The target is a FlgN family protein from Desulfurobacterium thermolithotrophum.

Target sequence: MDVIKVLENFKSLLIKEKSLLIKGVIDEETTNELSQLEKKKLDILSELSQLDVKALKQYSSLLREIEQLNKEIESLILNNLHFIESILKEIFPERETVYGSDGKNLGEVSIFNRKI

Starting antibody Fv, numbered sequentially along each chain: VH: QVQLQESGPGLVKPSETLSLTCTVSGGPIILSFVKWGWIRQPPGKGLEWIGSIYSSGRANYNPSLKSRVTISVDTSKNQFSLKMNSMTAADTAVYYCARAELNLLGGDGVDLGYHFDYWGQGTLVTVSS VL: QSALTQPPSVSGAPGQRVAISCTGSSANIGSGRGVHWYQQLPRTAPKLLIYGNSNRASGVPDRFSGSQSGTSASLVITGLQPEDEADYFCQSYDSSSRSLVFGTGTKVTVL

Structure prediction before any mutation:
């Protein structure tokens, strides 16, 4: 395994994910693309979990960049979730939901994987 | 802030299946650097990791329990669940759900560790006739 | 073996220093993955105290500190307070079983 190639690929996936979240477009193409990015990130995390930690020590600066990008992505996700929840409470005050099987509540991050 | 809450029956008959659900509020369940875990604690004893699941559905299990445990995630409800088959009296315990967060870096450099930063309050499950 | 070994109990008077050891193997603590510590007050859920060997979780007083060396880790409580009376668990990853593993637990008694 080429560790630096894996880490640079991880960084590029996160940069792309951040770009999609900043645009904030909710359509089928964007949702599918975000879902594919999530799958690829989890594959990389699985590969990293099998490594000796010593193999990663020389890349601490790159790991810091990756960690910071992920924190930015998590903040974007949280802000979008709160915004959508706020709008839905104004539109549907009697219901818990438009997001799922139990009256479509927002039980998940609906921006990526909304079910109709 | 993130909160976790277990729900399910407090009493299970021997040989039956335990089914527990953890509801996550105050934050999304779909996070890449997070696993969602189940841990149990028999009365007066220590903590035992049962298993953890990514929001994608990819799960890891304690080898000693793997044959009878299934963890699943329902992203539309912001929930994850535990099913444990063939319950016996030895399975009587407090069951916790918890969020496991990944750190790539720690205080001593590279870490790659999952730690449980948020826990539910726990639910006692008694296995009795 | 996938459990981490801790002393069953330690005790100290208020203001004293106590240390709790967590002993593992090359497959867990010795593999370089972080060691995490949890405090469990009576009849409550565990609470994260230290992660990644030495980082304090939010709101944890600086009288709690952690370290790791070789196949062992240590939690130190200085200035021991009555509210520190609790059970303490270490946790790491075990590569041989591909599992998250907890320590056996240590009861801290404040005299």
């Amino acid at each position: 395994m080429d560790v630096i190639k894996v880490l640079e690929n991880f960084k590029s996936l996160l940069i792309k994910e951040k770009s999609l979240l900043i645009k904030g477009v909710i359509d089928e193409e964007t949702t599918n693309e975000l879902s594919q990015l999530e799958k690829k990130k989890l594959d990389i995390l699985s590969e990293l979990s099998q490594l000796d930690v010593k193999a990663l020590k020389q890349y601490s600066s790159l790991l810091r960049e990756i960690e910071q990008l992920n924190k930015e992505i998590e903040s974007l996700i949280l802000n979008n979730l709160h915004f959508i929840e706020s709008i839905l409470k104004e539109i549907f005050p009697e219901r818990e939901t438009v997001y799922g099987s139990d009256g479509k509540n927002l039980g998940e991050v609906s921006i990526f994987n909304r079910k109709i | 802030q993130v909160q976790l809450q277990e729900s399910g029956p407090g009493l299970v008959k021997p040989s039956e299946t335990l089914s527990l659900t953890c509801t996550v509020s105050g934050g999304p369940i779909i996070l890449s650097f997070v696993k969602w875990g189940w841990i149990r604690q028999p009365p007066g004893k220590g903590l035992e990791w049962i298993g953890s699941i990514y929001s994608s559905g990819r799960a890891n299990y304690n080898p000693s329990l793997k044959s009878r445990v299934t963890i699943s995630v329902d992203t539309s409800k912001n929930q994850f669940s535990l099913k444990m088959n063939s319950m016996t009296a030895a399975d009587t315990a407090v069951y916790y759900c918890a969020r496991a967060e990944l750190n790539l870096l720690g205080g001593d450099g590279v870490d790659l560790g999952y730690h449980f930063d948020y826990w539910g309050q726990g639910t006692l499950v008694t296995v009795s006739s | 073996q996938s459990a981490l070994t801790q002393p069953p109990s330690v005790s100290g008077a208020p203001g004293q220093r106590v240390a709790i050891s967590c002993t593992g193997s090359s497959a867990n603590i010795g593999s370089g993955r972080g060691v995490h510590w949890y405090q469990q007050l009576p009849r409550t859920a565990p609470k994260l105290l230290i992660y990644g060997n030495s980082n304090r979780a939010s709101g944890v007083p600086d009288r709690f500190s952690g370290s790791q060396s070789g196949t062992s880790a240590s939690l130190v409580i200085t200035g021991l307070q009555p509210e520190d009376e609790a059970d303490y668990f270490c946790q790491s990853y075990d590569s041989s079983s591909r599992s998250l593993v907890f320590g056996t637990g240590t009861k801290v008694t404040v005299l």

All structures and binding changes described here came from computational prediction, with no laboratory measurement.

## Mutant 1

Heavy-chain p.Ser56Asn (CDR-H2) and p.Asn103Ser (CDR-H3), with light-chain p.Tyr93Arg (CDR-L3), improved predicted binding over the starting design. Asn56 packed against target Leu42, which the shorter serine had only grazed. The other two positions remained marginal, near target Glu67 and Ser49 respectively. No mutation could be credited alone, and all three were carried into the incumbent.

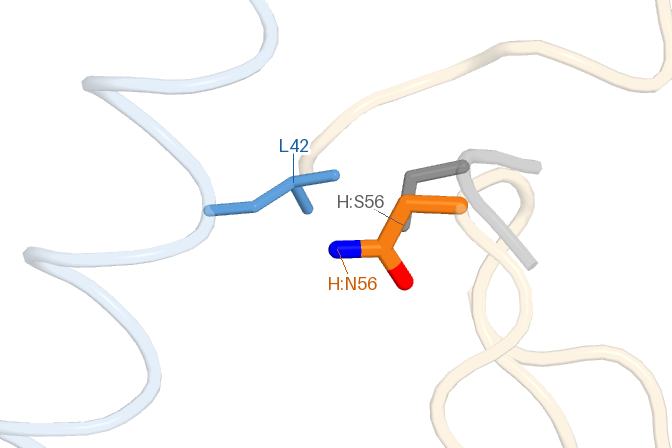
Heavy-chain p.Ser56Asn beside target Leu42, with the old side chain gray, the new one orange and target residues blue. Throughout, dashed lines are the polar contacts of just the one model drawn; a bond that most other predictions lack is treated as absent in the text.

## Mutant 2

The predicted effect of heavy-chain p.Leu102His (CDR-H3) was strongly negative. Leucine had only brushed target Leu45 and Glu67, yet histidine kept no steady contact and the antibody shifted. The hydrophobic leucine may have supported the loop's shape.

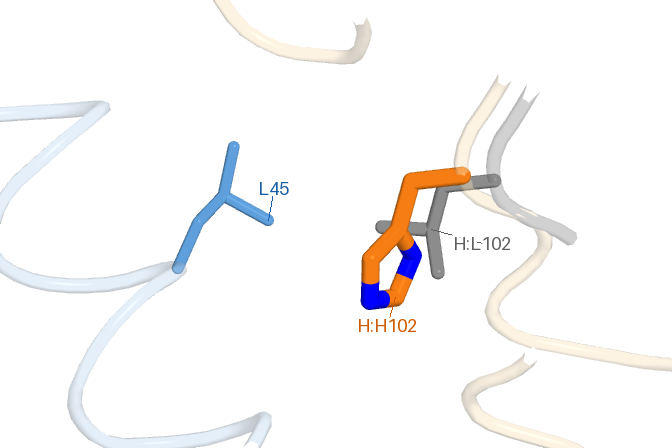
Heavy-chain p.Leu102His near target Leu45.

## Mutant 3

Heavy-chain p.Leu104Phe (CDR-H3) scored below the incumbent. Phenylalanine kept leucine's packing on target Ile66 and Glu67 and its backbone hydrogen bond to Glu67, while adding Phe10, Leu45 and Leu63. The extra contacts brought no benefit, perhaps because the rigid ring fitted this hydrophobic patch less comfortably.

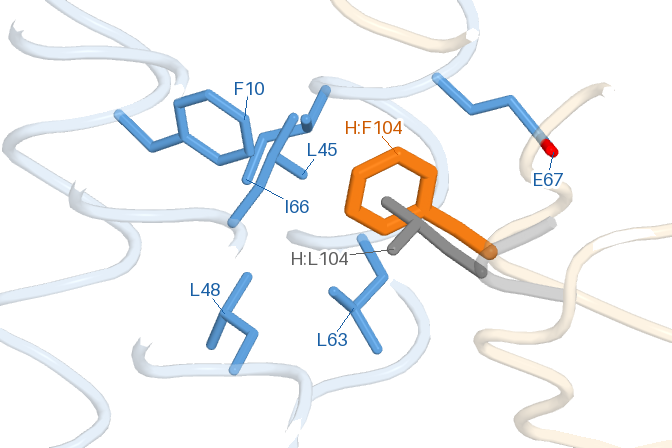
Heavy-chain p.Leu104Phe among target Phe10, Leu45, Leu48, Leu63, Ile66 and Glu67.

## Mutant 4

Combining heavy-chain p.Glu101Arg (CDR-H3) and p.Leu104Phe with light-chain p.Ser31Ala (CDR-L1) reduced predicted binding. Arg101 replaced a like-charge approach to target Glu74 with a salt bridge, Phe104 again reached further, and Ala31 stayed peripheral. However, the pose moved, separating heavy-chain Pro28 from target Leu81 and heavy-chain Ile30 from target Glu38. Phe104, already unfavorable alone, plausibly contributed.

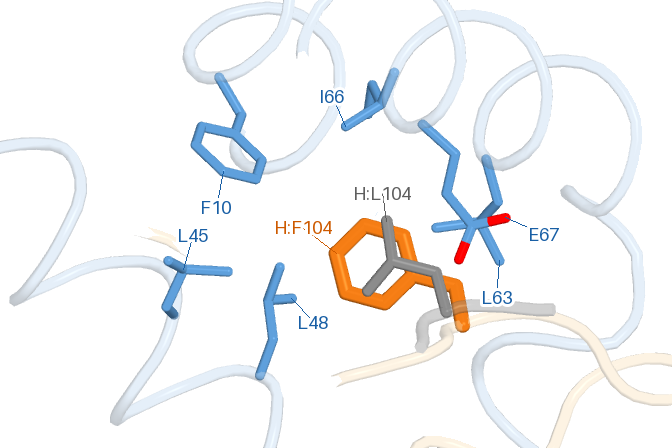
Heavy-chain p.Leu104Phe with target Phe10, Leu45, Leu48, Leu63, Ile66 and Glu67.

## Mutant 5

Heavy-chain p.Leu112Ile (CDR-H3) was predicted to be damaging. Both isomers packed on target Leu56. Elsewhere, heavy-chain Val110 gained target Ser60 while heavy-chain Ile30 lost target Glu38. Branching nearer the backbone may have altered the loop, though the contacts gave no clear explanation.

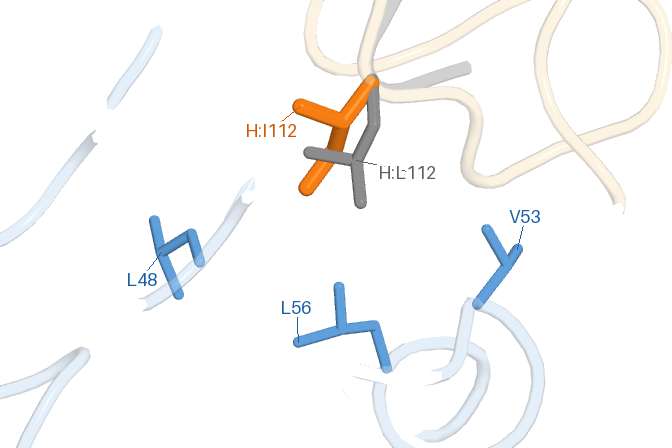
Heavy-chain p.Leu112Ile near target Leu48, Val53 and Leu56.

## Mutant 6

With heavy-chain p.Lys35Gln (CDR-H1), predicted binding was essentially unchanged. Neither residue steadily touched the target. The pose shifted and heavy-chain Glu101 formed a salt bridge with target Lys71, but the incumbent stayed.

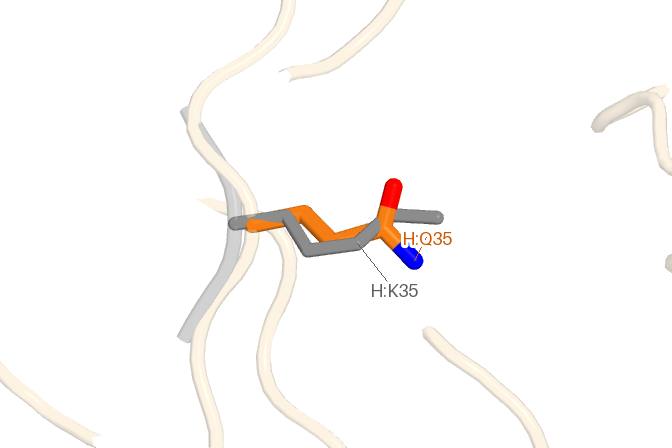
Heavy-chain p.Lys35Gln, with no target residue close enough to draw.

## Mutant 7

On its own, heavy-chain p.Glu101Arg was predicted to be advantageous. Glutamate had placed a negative charge beside target Glu74, whereas arginine formed a salt bridge with it. Turning repulsion into attraction probably explained the gain, which the accompanying mutations had apparently masked in mutant 4. This became the incumbent.

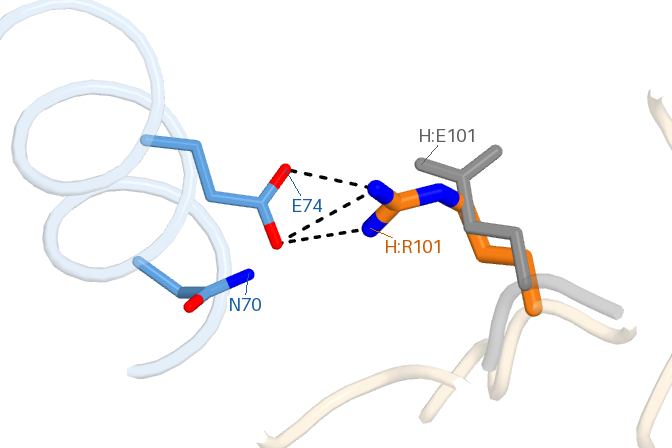
Heavy-chain p.Glu101Arg beside target Asn70 and Glu74.

## Mutant 8

Heavy-chain p.Leu104Phe with light-chain p.Ser31Ala and p.Arg33Tyr (CDR-L1) scored far below the new incumbent. Arg33 had hydrogen-bonded to the backbone of target Ser49 and Leu51, but tyrosine merely packed on Val53. Phe104 spread across the hydrophobic patch, Ala31 remained marginal, and CDR-H1 lost packing on target Glu74 and Leu81. Losing arginine's hydrogen bonds may have compounded the cost of phenylalanine.

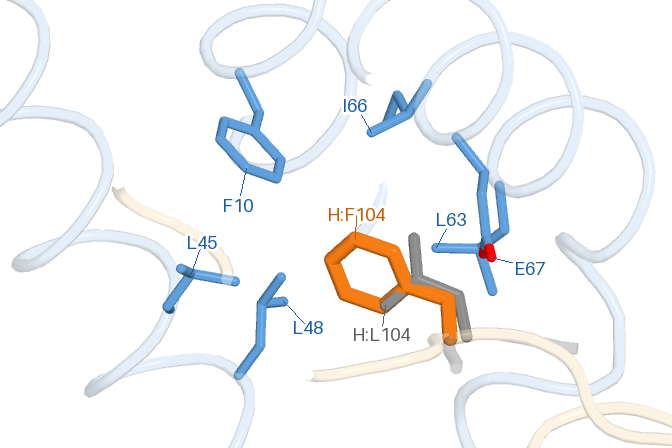
Heavy-chain p.Leu104Phe amid target Phe10, Leu45, Leu48, Leu63, Ile66 and Glu67.

## Mutant 9

Predicted binding fell sharply with heavy-chain p.Arg101Met and p.Leu105Ala (CDR-H3) plus light-chain p.Gly32Asp (CDR-L1). Uncharged methionine gave up the salt bridge to target Glu74. The smaller Ala105 lost target Ser60, although it kept Leu63 and Arg64 and gained a backbone hydrogen bond to Glu67. Asp32, like glycine, only skimmed target Val53. Heavy-chain Arg58 also lost its salt bridge to target Asp43, leaving several possible causes.

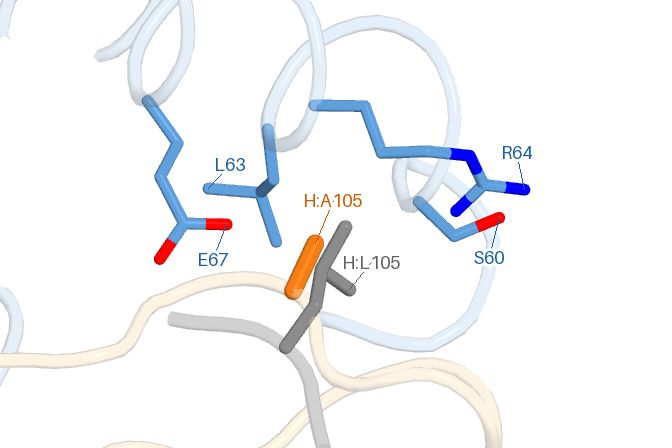
Heavy-chain p.Leu105Ala near target Ser60, Leu63, Arg64 and Glu67.

## Mutant 10

Heavy-chain p.Gly27Lys (CDR-H1) had a negative predicted effect. Lysine packed on target Leu78, which glycine had hardly reached, but heavy-chain Ser32 lost target Leu42. The loop may have depended on glycine's backbone freedom.

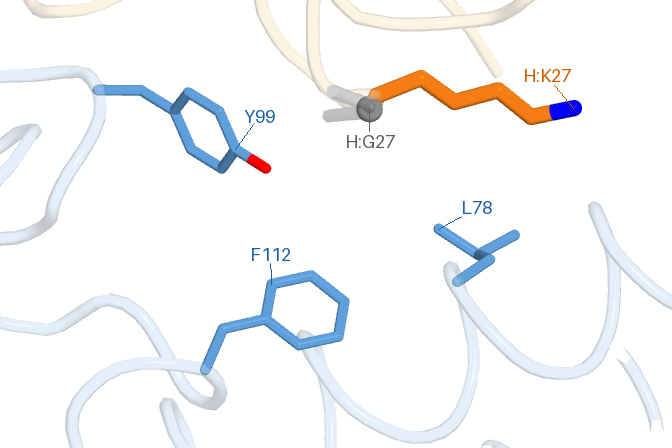
Heavy-chain p.Gly27Lys near target Leu78, Tyr99 and Phe112.

## Mutant 11

Heavy-chain p.Leu105Met was predicted to be tolerated, scoring about level with the incumbent, and was not retained. Methionine, similarly sized and hydrophobic, preserved packing on target Ser60, Leu63 and Arg64. An added backbone hydrogen bond to target Glu67 brought no evident advantage.

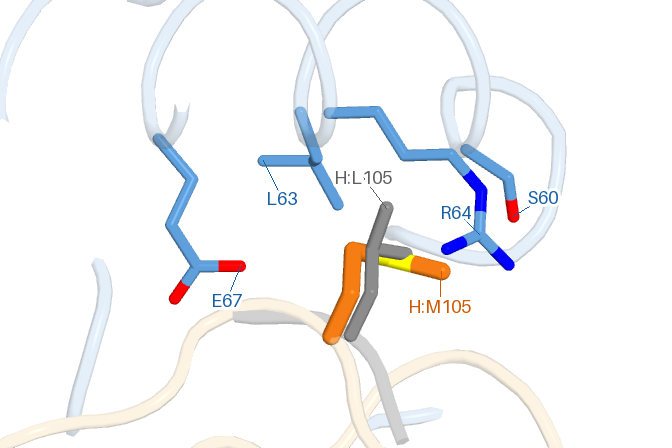
Heavy-chain p.Leu105Met beside target Ser60, Leu63, Arg64 and Glu67.

## Mutant 12

The mutant carrying heavy-chain p.Gly106Ser (CDR-H3) was predicted to bind worse. Neither residue made steady target contact, yet the pose changed. Glycine may have permitted a turn that positioned the neighboring leucines.

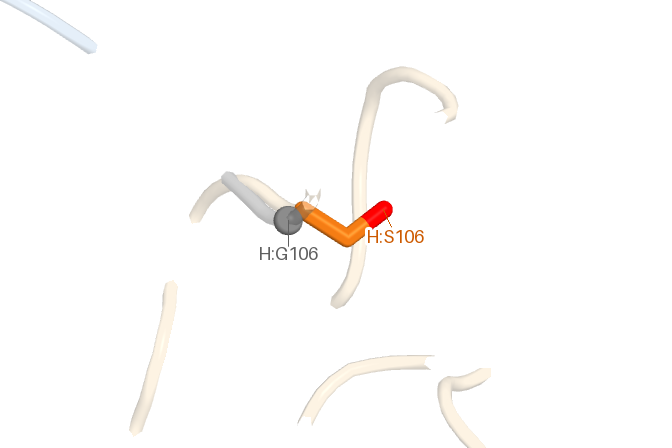
Heavy-chain p.Gly106Ser, with no target residue near enough to show.

## Mutant 13

Together, heavy-chain p.Pro28Ser and p.Ser32Pro (CDR-H1) and p.Leu104Val were predicted to be very damaging. Ser28 largely lost proline's packing on target Leu81. Pro32, lacking both a hydroxyl and a backbone NH, lost serine's hydrogen bonds to target Glu38 and Lys41. The shorter Val104 lost target Ile66 and the hydrogen bond to Glu67. The antibody shifted, and blame could not be apportioned.

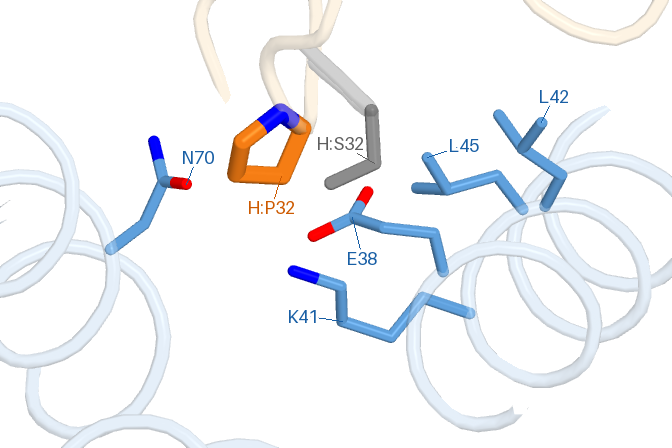
Heavy-chain p.Ser32Pro near target Glu38, Lys41, Leu42, Leu45 and Asn70.

## Mutant 14

Heavy-chain p.Leu31Phe (CDR-H1) and p.Ser32Arg with light-chain p.Gly32Tyr greatly reduced predicted binding. The complex could not be modelled confidently, so the new contacts were unknown. All three side chains grew, and crowding was plausible where Leu31 had packed on target Glu74 and Ser32 had bonded to target Glu38 and Lys41.

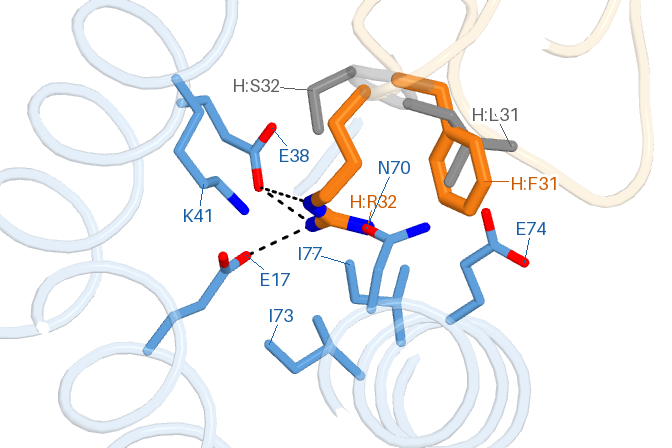
Heavy-chain p.Ser32Arg and p.Leu31Phe with target Glu17, Glu38, Lys41, Asn70, Ile73, Glu74 and Ile77.

## Mutant 15

For heavy-chain p.Gly27Glu, p.Leu31Val and p.Val110Asn (CDR-H3), the predicted effect was strongly negative. Val110 had packed on target Val53, Leu56, Lys57 and Leu63, whereas asparagine only brushed Val53 and Lys57. Glu27 stayed marginal, Val31 kept target Glu74, and the pose moved. A polar amide probably suited the largely hydrophobic site poorly, though that mutation was not tested alone.

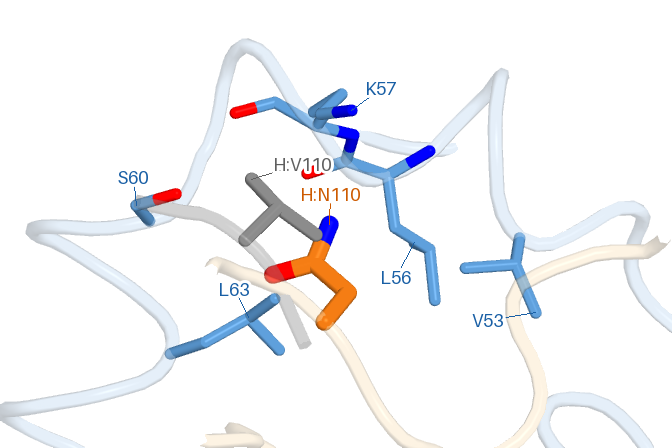
Heavy-chain p.Val110Asn near target Val53, Leu56, Lys57, Ser60 and Leu63.

## Mutant 16

Heavy-chain p.Tyr54Ser (CDR-H2) scored above the incumbent and replaced it. Tyrosine had just grazed target Leu42, and serine made no steady contact. Light-chain Arg33 gained packing on target Val53, while heavy-chain Arg58 lost its salt bridge to target Asp43. These contacts did not explain the gain, but removing a bulky, little-used ring may have eased the fit.

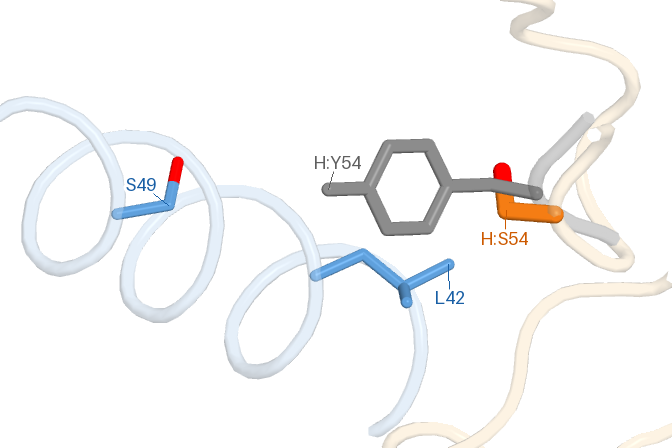
Heavy-chain p.Tyr54Ser near target Leu42 and Ser49.

## Mutant 17

Heavy-chain p.Ile30Glu (CDR-H1) and p.Ser32Met with light-chain p.Arg98Leu (CDR-L3) lowered predicted binding. Glu30 lost isoleucine's packing on target Glu38, possibly through charge repulsion. Met32 added packing on target Leu42 and Leu45 but surrendered the hydrogen bond to Lys41, and Leu98 lost arginine's contact with target Gln50. The new packing apparently did not compensate.

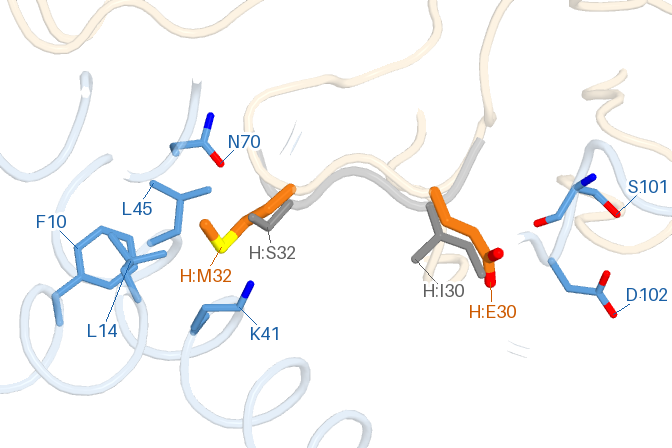
Heavy-chain p.Ser32Met and p.Ile30Glu with target Phe10, Leu14, Lys41, Leu45, Asn70, Ser101 and Asp102.

## What the predictions favored

Mutant 16 was best overall, with a confidently modelled interface and far better predicted binding than the start. It carried heavy-chain p.Tyr54Ser, p.Ser56Asn, p.Glu101Arg and p.Asn103Ser, plus light-chain p.Tyr93Arg.

Final sequence: VH: QVQLQESGPGLVKPSETLSLTCTVSGGPIILSFVKWGWIRQPPGKGLEWIGSISSNGRANYNPSLKSRVTISVDTSKNQFSLKMNSMTAADTAVYYCARARLSLLGGDGVDLGYHFDYWGQGTLVTVSS VL: QSALTQPPSVSGAPGQRVAISCTGSSANIGSGRGVHWYQQLPRTAPKLLIYGNSNRASGVPDRFSGSQSGTSASLVITGLQPEDEADYFCQSRDSSSRSLVFGTGTKVTVL

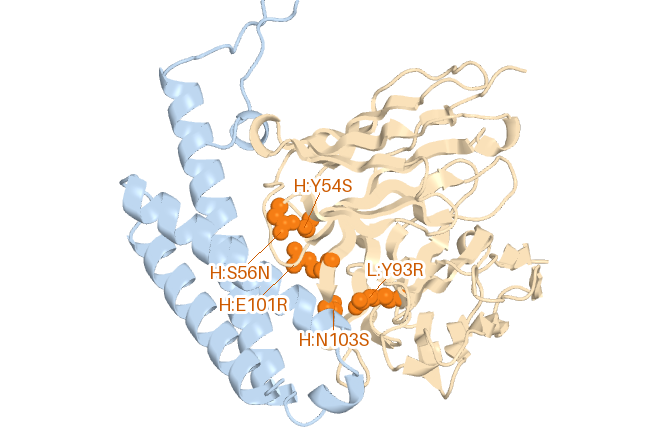
The final complex, with the target pale blue, the antibody pale orange and mutated side chains as orange spheres.

On this helical surface, the predictions favored medium-sized hydrophobic side chains in CDR-H3: Leu104 against target Leu63, Ile66 and Glu67, leucine or methionine at 105, and Val110 and Leu112 around target Leu56. They also favored a positive charge at heavy-chain 101, facing target Glu74, and a small residue at heavy-chain 54.

The best design kept heavy-chain Pro28, Ile30, Leu31 and Phe33 for packing, and small, polar Ser32 for bonding to target Lys41. Heavy-chain Asn56 covered target Leu42, while light-chain Arg33 and Arg93 hydrogen-bonded to the target backbone around Ser49.

In the heavy chain, the predictions argued against phenylalanine at 104, histidine at 102, isoleucine at 112 and replacing Gly27 or Gly106. Combinations that removed established hydrogen bonds or hydrophobic packing also fared poorly, and extra contacts alone were no guide to better predicted binding.